# Mutating a nanobody against a winged helix DNA-binding protein

Target, a winged helix DNA-binding protein from Selenomonas: MIMETLSTPNLSQKFIETLMLIHNNFYRQTKVPIPLNQFGVLMIVLTEEAVSITEISHILKISKQQMTTVIDKLVKNRLVQKQADINDRRRFVITLTPAGKQIIDDQNEIVRKRFTERIQHLTAAEKAKLGDAISNFNSLVEKMFAN

Starting nanobody: QVQLQESGGGLVQPGSSLRLSCAASGFTFSFYRMHWVRQAPGKGPEWVSIIRAITGRTNYATSVKGRFSISRDNPSKTLYLQMNSLRPEDSAVYYCAREDPGVEFDERDLSPLAYRGQGTQVTVSS

Predicted complex (target, then binder):
């Protein structure tokens, strides 16, 4: 039984492998409706609602210039819209359209459907182990990025 | 398992203040909009307040605006409600709620707020 602490280089390599497994099995083989950078913006607008381009750029750590380009594409495709901020009319906020919400739902459903299909290859005990592993992973990653 | 545990309620006089807490576990707290909902005896649930996951932007029901303040501390996975200038009509069981993603929230339809704690009783009596 392993009682040794994993070294940081070994652990980081396992993390890279996890990213590749997720990418290869859940994203590369599905046709998602929009590019990941645009999807990330839609997710922020969904959870934070009316947010400025500046706020989104800070959250995603992307320059305001690059964020403006992404936002313009989303507006052109009618996935988001610009509105004057109710609390500060000199500022514009980005809001989600019904079409933008539908894209989020569709893209998430693609991933959920694939996961649901593939988990059937696991036994009940293995499903429980996977659930614990995901929960532990999420908790520790959240801790890694806490202030 | 999603778990929410409210605390801090009590019996107080009109004009008093109380601070409610809600400890969250079993989910990634920083991914979710969080709410307070209350329910008085013999009445349906009433939405009280929302706070967004990252920006921390808030909204309040008209009945509590200016008196109540919702806040969150994502590192400690805790939601708060500061209640000032309490009135007898604020008497209710108060619930902390996680908004179900993918279902549109409307303060008049609380079905997206399916994940709630057991509640904490606030009683304001003259």
């Amino acid at each position: 039984m392993i009682m040794e602490t994993l070294s940081t280089p070994n652990l980081s390599q396992k993390f890279i492998e996890t990213l590749m497994l997720i990418h290869n099995n859940f994203y590369r083989q599905t046709k998602v409706p929009i590019p990941l950078n645009q999807f990330g913006v839609l997710m922020i607008v969904l959870t934070e609602e009316a947010v400025s381009i500046t706020e989104i750029s800070h959250i995603l750590k992307i320059s305001k210039q690059q964020m403006t380009t992404v936002i313009d594409k989303l507006v052109k495709n009618r996935l988001v819209q610009k509105q004057a901020d109710i609390n500060d009319r000199r500022r514009f906020v980005i809001t989600l359209t019904p079409a933008g919400k539908q894209i989020i739902d569709d893209q998430n459903e693609i991933v959920r459907k694939r996961f649901t299909e593939r988990i059937q290859h696991l036994t009940a005990a293995e499903k429980a182990k996977l659930g614990d592993a995901i929960s532990n992973f999420n908790s520790l990653v959240e801790k890694m990025f806490a202030n | 398992q999603v778990q929410l545990q409210e605390s801090g309620g009590g019996l107080v006089q009109p004009g008093s203040s109380l601070r409610l807490s809600c400890a969250a576990s079993g989910f990634t707290f920083s991914f979710y909009r969080m709410h307070w909902v209350r329910q008085a005896p013999g009445k349906g649930p009433e939405w009280v307040s929302i706070i967004r996951a990252i920006t921390g932007r808030t909204n309040y029901a008209t009945s509590v605006k200016g008196r109540f303040s919702i806040s969150r501390d994502n590192p400690s996975k805790t939601l708060y409600l500061q209640m000032n200038s309490l009135r007898p009509e604020d008497s209710a069981v108060y619930y902390c709620a996680r908004e179900d993603p993918g279902v549109e929230f409307d303060e008049r339809d609380l079905s997206p707020l399916a994940y709630r704690g057991q509640g904490t009783q606030v009683t304001v009596s003259s």

The site centred on target residues Leu46 to Ala50, where a helix ran into a loop. It was acidic, with Glu48, Glu49, Glu55 and Glu142. Numbering is sequential along each chain and follows no antibody scheme.

In the starting binder, Ile54, Thr55 and Arg57 of the CDR2 loop hydrogen-bonded to target Glu48, while Arg33 and Arg52 formed salt bridges with target Glu49. Binder Ser30 and Lys77 held target Glu142. All structures and binding effects here, however plausible, were computed and not measured.

## Round 1

Asparagine in place of Arg52, with glycine in place of Thr55, greatly weakened predicted binding. In the starting design, which remained the baseline, Arg52 paired with target Glu49, and both residues lay against target Glu48. The variant could not be placed reliably, probably because it gave up a positive charge and a hydroxyl beside these glutamates.

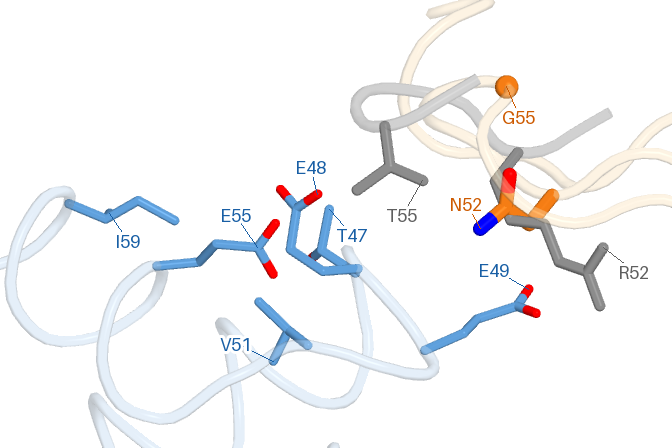
Asparagine in place of Arg52 and glycine in place of Thr55 near target Glu48 and Glu49, with old side chains gray, new ones orange and target residues blue. Each close-up shows one of several predicted models, with close polar atoms joined by dashes; the text goes by what most predictions agree on, which may be fewer bonds.

## Round 2

The variant had valine in place of Thr55 and tyrosine in place of Gly102; predicted verdict, detrimental. Valine matched threonine's shape and kept the backbone hydrogen bond to target Glu48, but lacked the hydroxyl for the second bond. Tyr102 exchanged a backbone bond to target Lys101 for a hydrogen bond to target Asn108. Either change could have been responsible, and neither was kept.

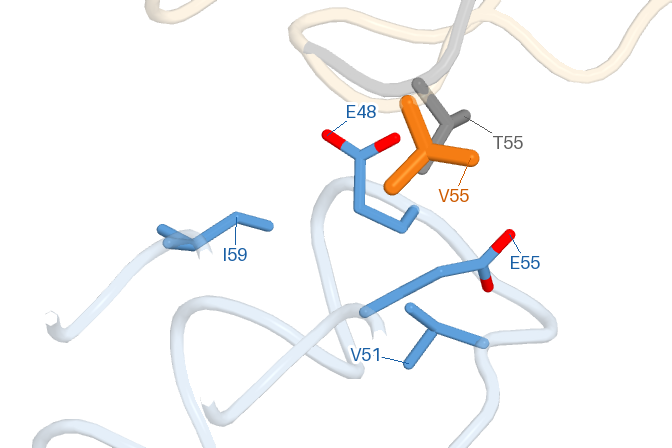
Valine in place of Thr55 near target Glu48 and Glu55.

## Round 3

Change: threonine in place of Glu99 and asparagine in place of Glu104. Predicted hold on the target: tighter, making this the new baseline.

Neither glutamate had made a steady contact, and Asn104 only grazed target Glu49, so the likely benefit was less repulsion from an acidic surface. Elsewhere, binder Ile54, Thr55 and Pro101 gained packing against target Thr47, Glu55 and Leu46 respectively, although Arg52 lost its salt bridge.

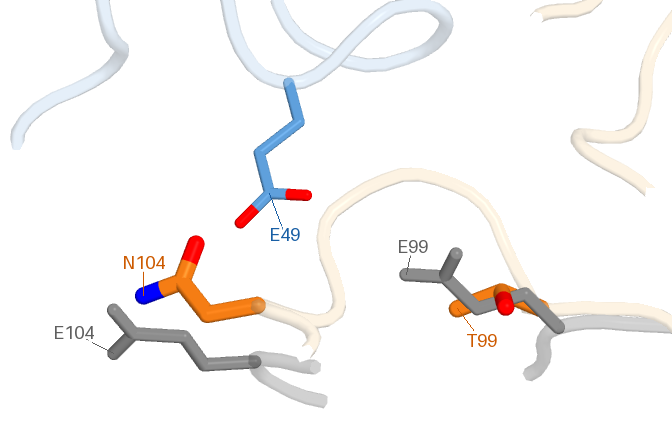
Threonine in place of Glu99 and asparagine in place of Glu104, with target Glu49 and the old binder overlaid on the new pose.

## Round 4

Histidine in place of Arg33, with glutamine in place of Phe105, amounted to a predicted downgrade and was dropped. His33 still bonded to the backbone of target Thr47 but, being shorter and mostly neutral, made no salt bridge with target Glu49. The backbone bond from binder position 105 to that glutamate also went. Arg52 regained its own bridge, apparently without making up the difference.

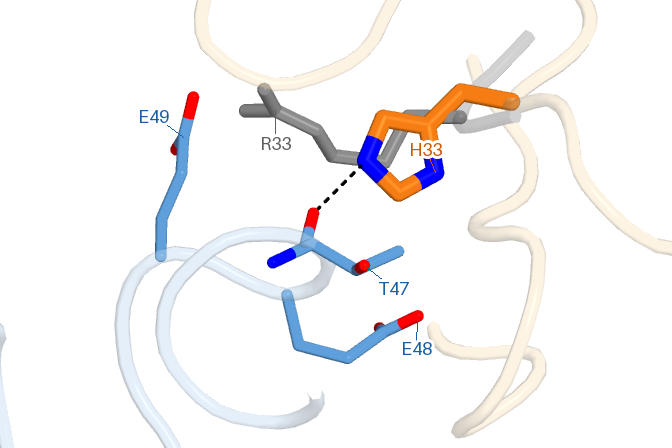
Histidine in place of Arg33 near target Thr47, Glu48 and Glu49.

## Round 5

Leucine in place of Phe31 and glycine in place of Arg52 weakened modelled binding, so the baseline stood. Binder position 31 only brushed target Thr47 with either side chain. The clearer loss was at 52, where glycine had nothing to replace arginine's hydrogen bond to the backbone of target Glu48.

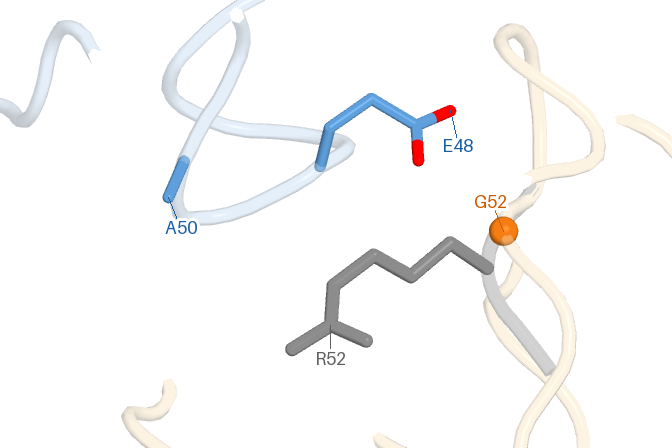
Glycine in place of Arg52 near target Glu48 and Ala50.

## Round 6

The variant had valine in place of Ile54 and aspartate in place of Thr55; predicted verdict, strongly detrimental. It found no dependable pose and was discarded. Ile54 had rested against target Thr47, Glu48 and Ile59, and valine offered one carbon fewer. Aspartate probably mattered more, bringing negative charge to where Thr55 had met target Glu48 and Glu55.

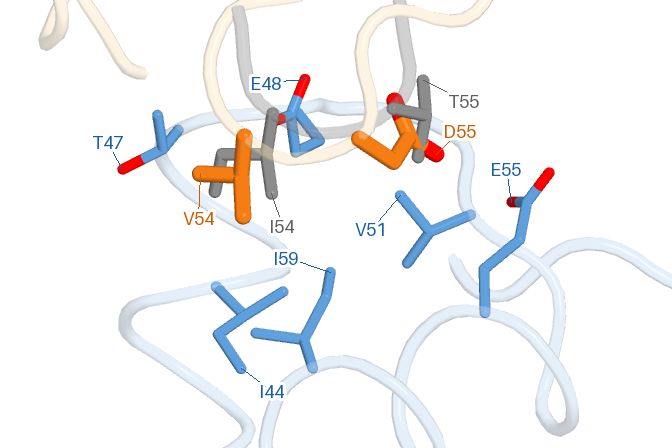
Valine in place of Ile54 and aspartate in place of Thr55 near target Glu48, Glu55 and Ile59.

## Round 7

Change: tyrosine in place of Arg52 and leucine in place of Arg57. Expected hold: far looser, leaving the baseline as it was. The arginines had donated hydrogen bonds to the target backbone at Glu48 and Ala50, and Arg57 had paired with target Glu55. No convincing complex emerged, plausibly because CDR2 lost two long, positive side chains at once.

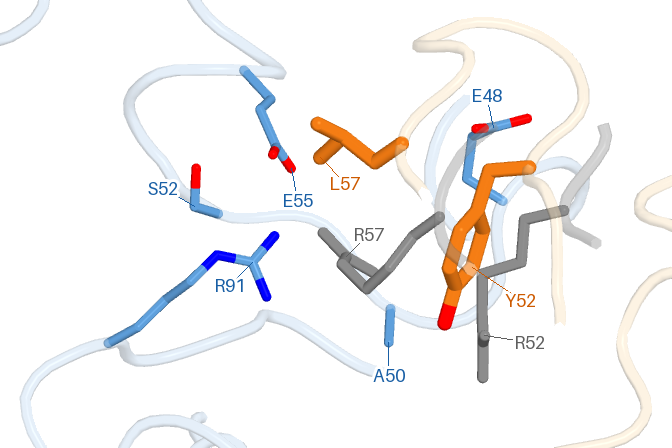
Tyrosine in place of Arg52 and leucine in place of Arg57 near target Glu48, Ala50 and Glu55.

## Round 8

Arginine in place of Phe29, tyrosine in place of Thr55 and serine in place of Asn104 made for a large predicted downgrade and were not kept. Binder positions 29 and 104 had made only glancing contacts. Tyrosine may have been too bulky between target Glu48 and Glu55, or losing Phe29, which usually supports CDR1 from within, may have distorted that loop. The pose was too uncertain to tell.

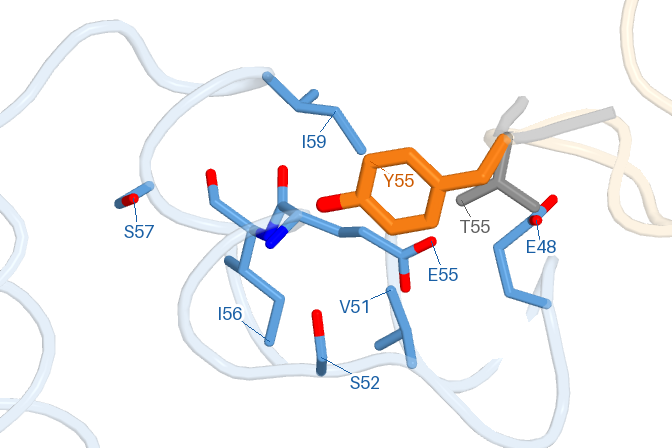
Tyrosine in place of Thr55, overlaid on the earlier pose, near target Glu48, Val51 and Glu55.

## Round 9

Lysine in place of Thr28 and arginine in place of Ser30 sharply weakened predicted binding and were rejected. Thr28 had leaned on target Glu142, which Ser30 held through both backbone and hydroxyl. Despite the complementary charges, the variant had no reliable placement. This suggested that close hydrogen bonding by a small residue suited this glutamate better than long, basic side chains.

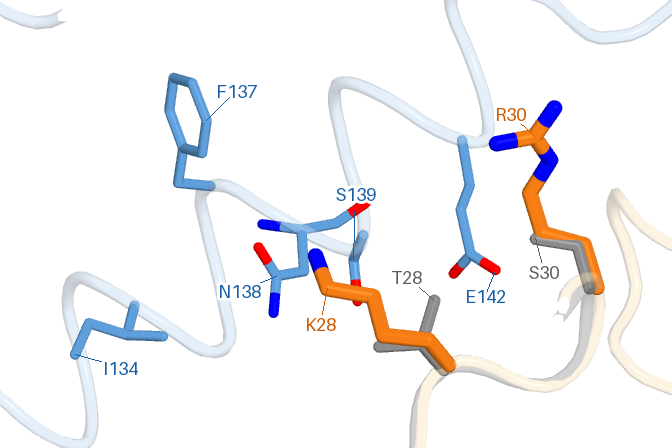
Lysine in place of Thr28 and arginine in place of Ser30, overlaid on the earlier pose, near target Asn138 and Glu142.

## Round 10

The variant had aspartate in place of Arg57 and methionine in place of Pro101; computed verdict, strongly detrimental. Asp57 turned a salt bridge with target Glu55 into a meeting of like charges, the likeliest cause. Met101 still lay against target Leu46, but neighbouring binder Gly102 lost its backbone bond to that leucine. The baseline stayed.

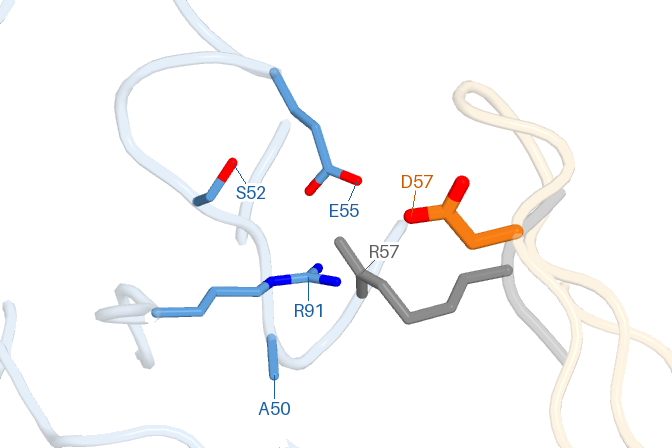
Aspartate in place of Arg57 near target Glu55 and Arg91.

## Round 11

Change: glutamine in place of Arg57, serine in place of Asn59 and leucine in place of Pro101. Predicted hold: looser, so none went forward. Gln57 offered target Glu55 a neutral hydrogen bond, probably a poor trade for the salt bridge. Ser59 gained a bond to target Asn87 and Leu101 kept contact with target Leu46, but binder Arg33 lost its bond to the backbone of target Thr47.

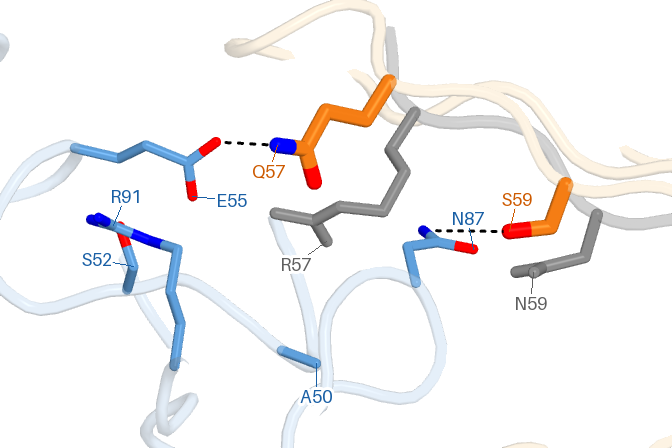
Glutamine in place of Arg57 and serine in place of Asn59 near target Glu55 and Asn87.

## Round 12

Lysine in place of Arg52, with arginine in place of Glu107, was a predicted upgrade and became the baseline. Lys52 bonded to the target backbone at both Glu48 and Ala50, where arginine had reached only Glu48. Arg107 merely skimmed target Asn87, though binder Asn59 now bonded to that residue and nestled against it. Both lysine's fit and the charge reversal at 107 could have contributed.

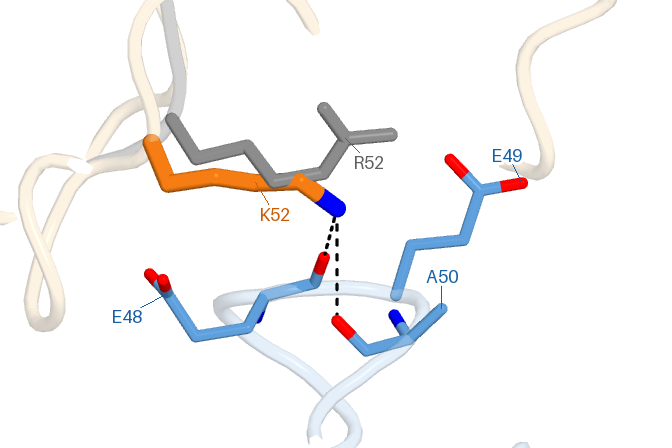
Lysine in place of Arg52 near target Glu48, Glu49 and Ala50.

## Round 13

Methionine in place of Phe31 and asparagine in place of Asp109 left predicted binding essentially unchanged, and the baseline was retained. Binder position 31 stayed at the fringe of target Thr47, and 109 had no lasting contact before or after.

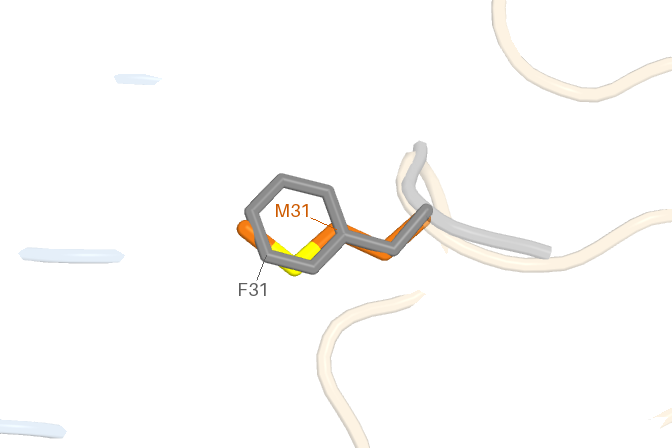
Methionine in place of Phe31, with no target residue close enough to draw.

## Round 14

The variant had leucine in place of Ile54, isoleucine in place of Arg57 and leucine in place of Asn104; predicted verdict, detrimental. Leu54 preserved isoleucine's contacts, and Leu104 reached target Ile86. Ile57 avoided arginine's like-charge approach to target Arg91 but could only pack against target Glu55. Losing that salt bridge, along with binder Asn59's hold on target Asn87, probably outweighed the gains. The variant was set aside.

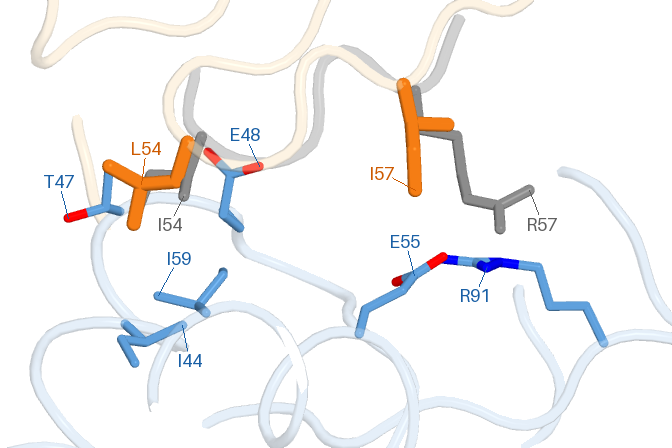
Leucine in place of Ile54 and isoleucine in place of Arg57 near target Glu48, Glu55, Ile59 and Arg91.

## Round 15

Change: arginine in place of Lys52 and asparagine in place of Pro101. Modelled hold: looser, so the baseline remained. Restoring arginine removed the bond to target Ala50 and the packing against target Glu48, while Asn101 touched target Leu46 and Thr47. This agreed with a preference for lysine at 52, although losing proline's rigidity could also have counted.

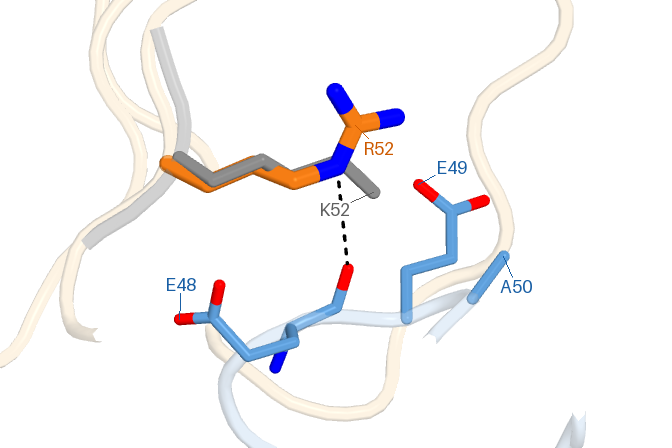
Arginine in place of Lys52 near target Glu48 and Ala50.

## Round 16

Proline in place of Ile54 and valine in place of Phe105 proved a severe predicted downgrade and were discarded. The original residues had bonded through their backbones to target Glu48 and Glu49 respectively. Proline has no amide hydrogen to donate and would be expected to cover less of target Ile44 and Ile59, which may explain why no trustworthy pose appeared.

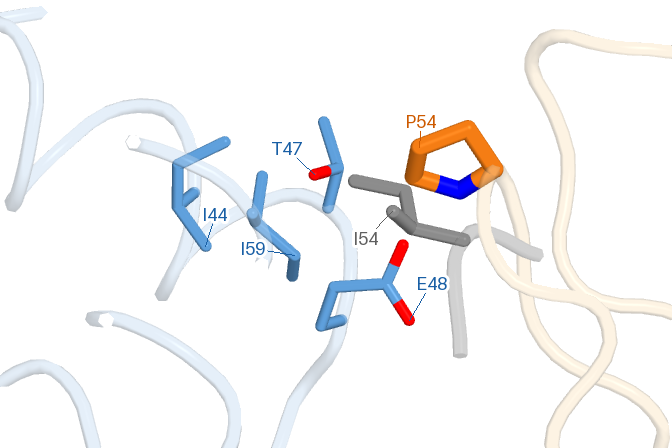
Proline in place of Ile54 near target Ile44, Glu48 and Ile59.

## Round 17

Tyrosine in place of Thr28 and lysine in place of Pro101 weakened computed binding and were not adopted. Tyr28 made only faint contact with target Glu142, and binder Ser30 lost its backbone bond there, as though the ring had displaced CDR1. Binder Lys101 added a hydrogen bond to target Thr47, apparently too little to compensate.

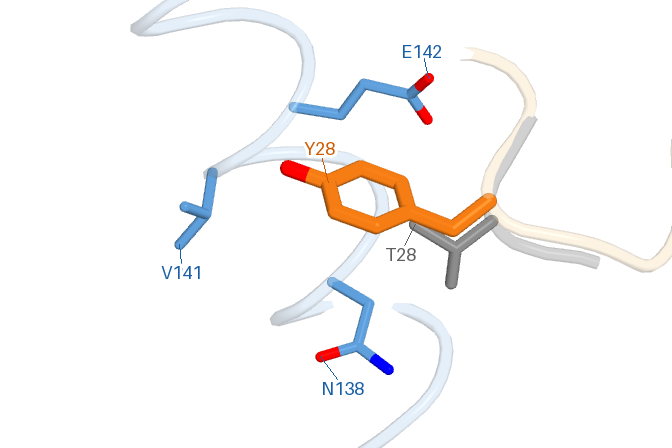
Tyrosine in place of Thr28 near target Asn138 and Glu142.

## Round 18

The variant had methionine in place of Phe31, asparagine in place of Asp109 and glycine in place of Pro112; predicted verdict, beneficial, and all three were kept. The first two had been neutral together in round 13, so Gly112 made the difference, at least in their company.

Position 112 had no steady target contact, so direct interactions did not explain the gain. Glycine may have let CDR3 settle differently: binder Asn104 now packed against target Glu49, although Asn59 lost its hydrogen bond to target Asn87.

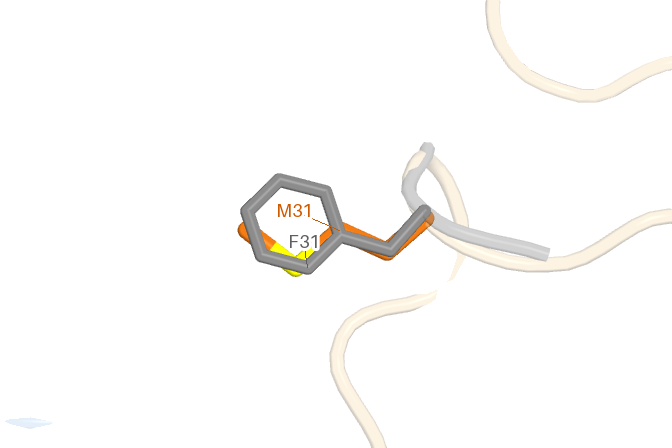
Methionine in place of Phe31, with no target residue within drawing distance.

## The best design

The round 18 design was the best overall, with far better predicted binding than the start. It carried the mutations of rounds 3, 12 and 18: Met31, Lys52, Thr99, Asn104, Arg107, Asn109 and Gly112.

Final sequence: QVQLQESGGGLVQPGSSLRLSCAASGFTFSMYRMHWVRQAPGKGPEWVSIIKAITGRTNYATSVKGRFSISRDNPSKTLYLQMNSLRPEDSAVYYCARTDPGVNFDRRNLSGLAYRGQGTQVTVSS

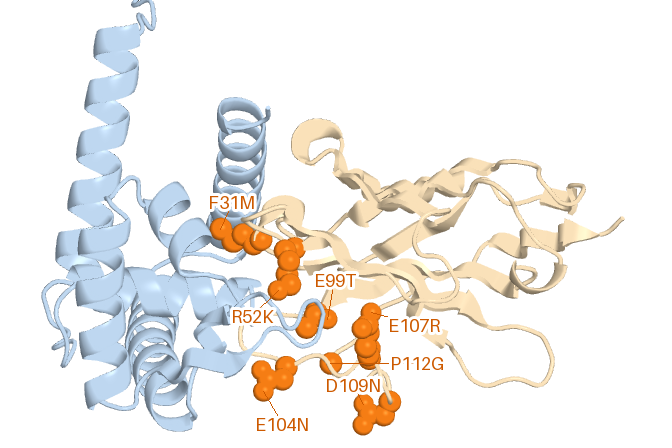
The final complex, with the target pale blue, the binder pale orange and side chains that differ from the start as orange spheres.

## What this target wants from a binder

The predictions favored a CDR2 built around target Glu48: lysine at 52 to reach the target backbone, a branched hydrophobic residue with a free backbone amide at 54, threonine at 55, and arginine at 57 to pair with target Glu55.

Around that core, they favored binder Arg33 opposite target Glu49, and small hydroxyl residues at 28 and 30 beside target Asn138 and Glu142. Framework Lys77, never mutated, also paired with that glutamate. In CDR3, they favored Pro101 and Gly102 against target Leu46, fewer acidic residues, and glycine at 112.

Variants fared worse with acidic residues at 55 or 57, no positive charge at 33, 52 or 57, proline at 54, or bulky side chains at 28, 30 or 55. Because mutations came in groups, most of these preferences remained inferences. Overall, the predictions favored shedding negative charge at the edge of the interface while preserving the close hydrogen bonds at its centre.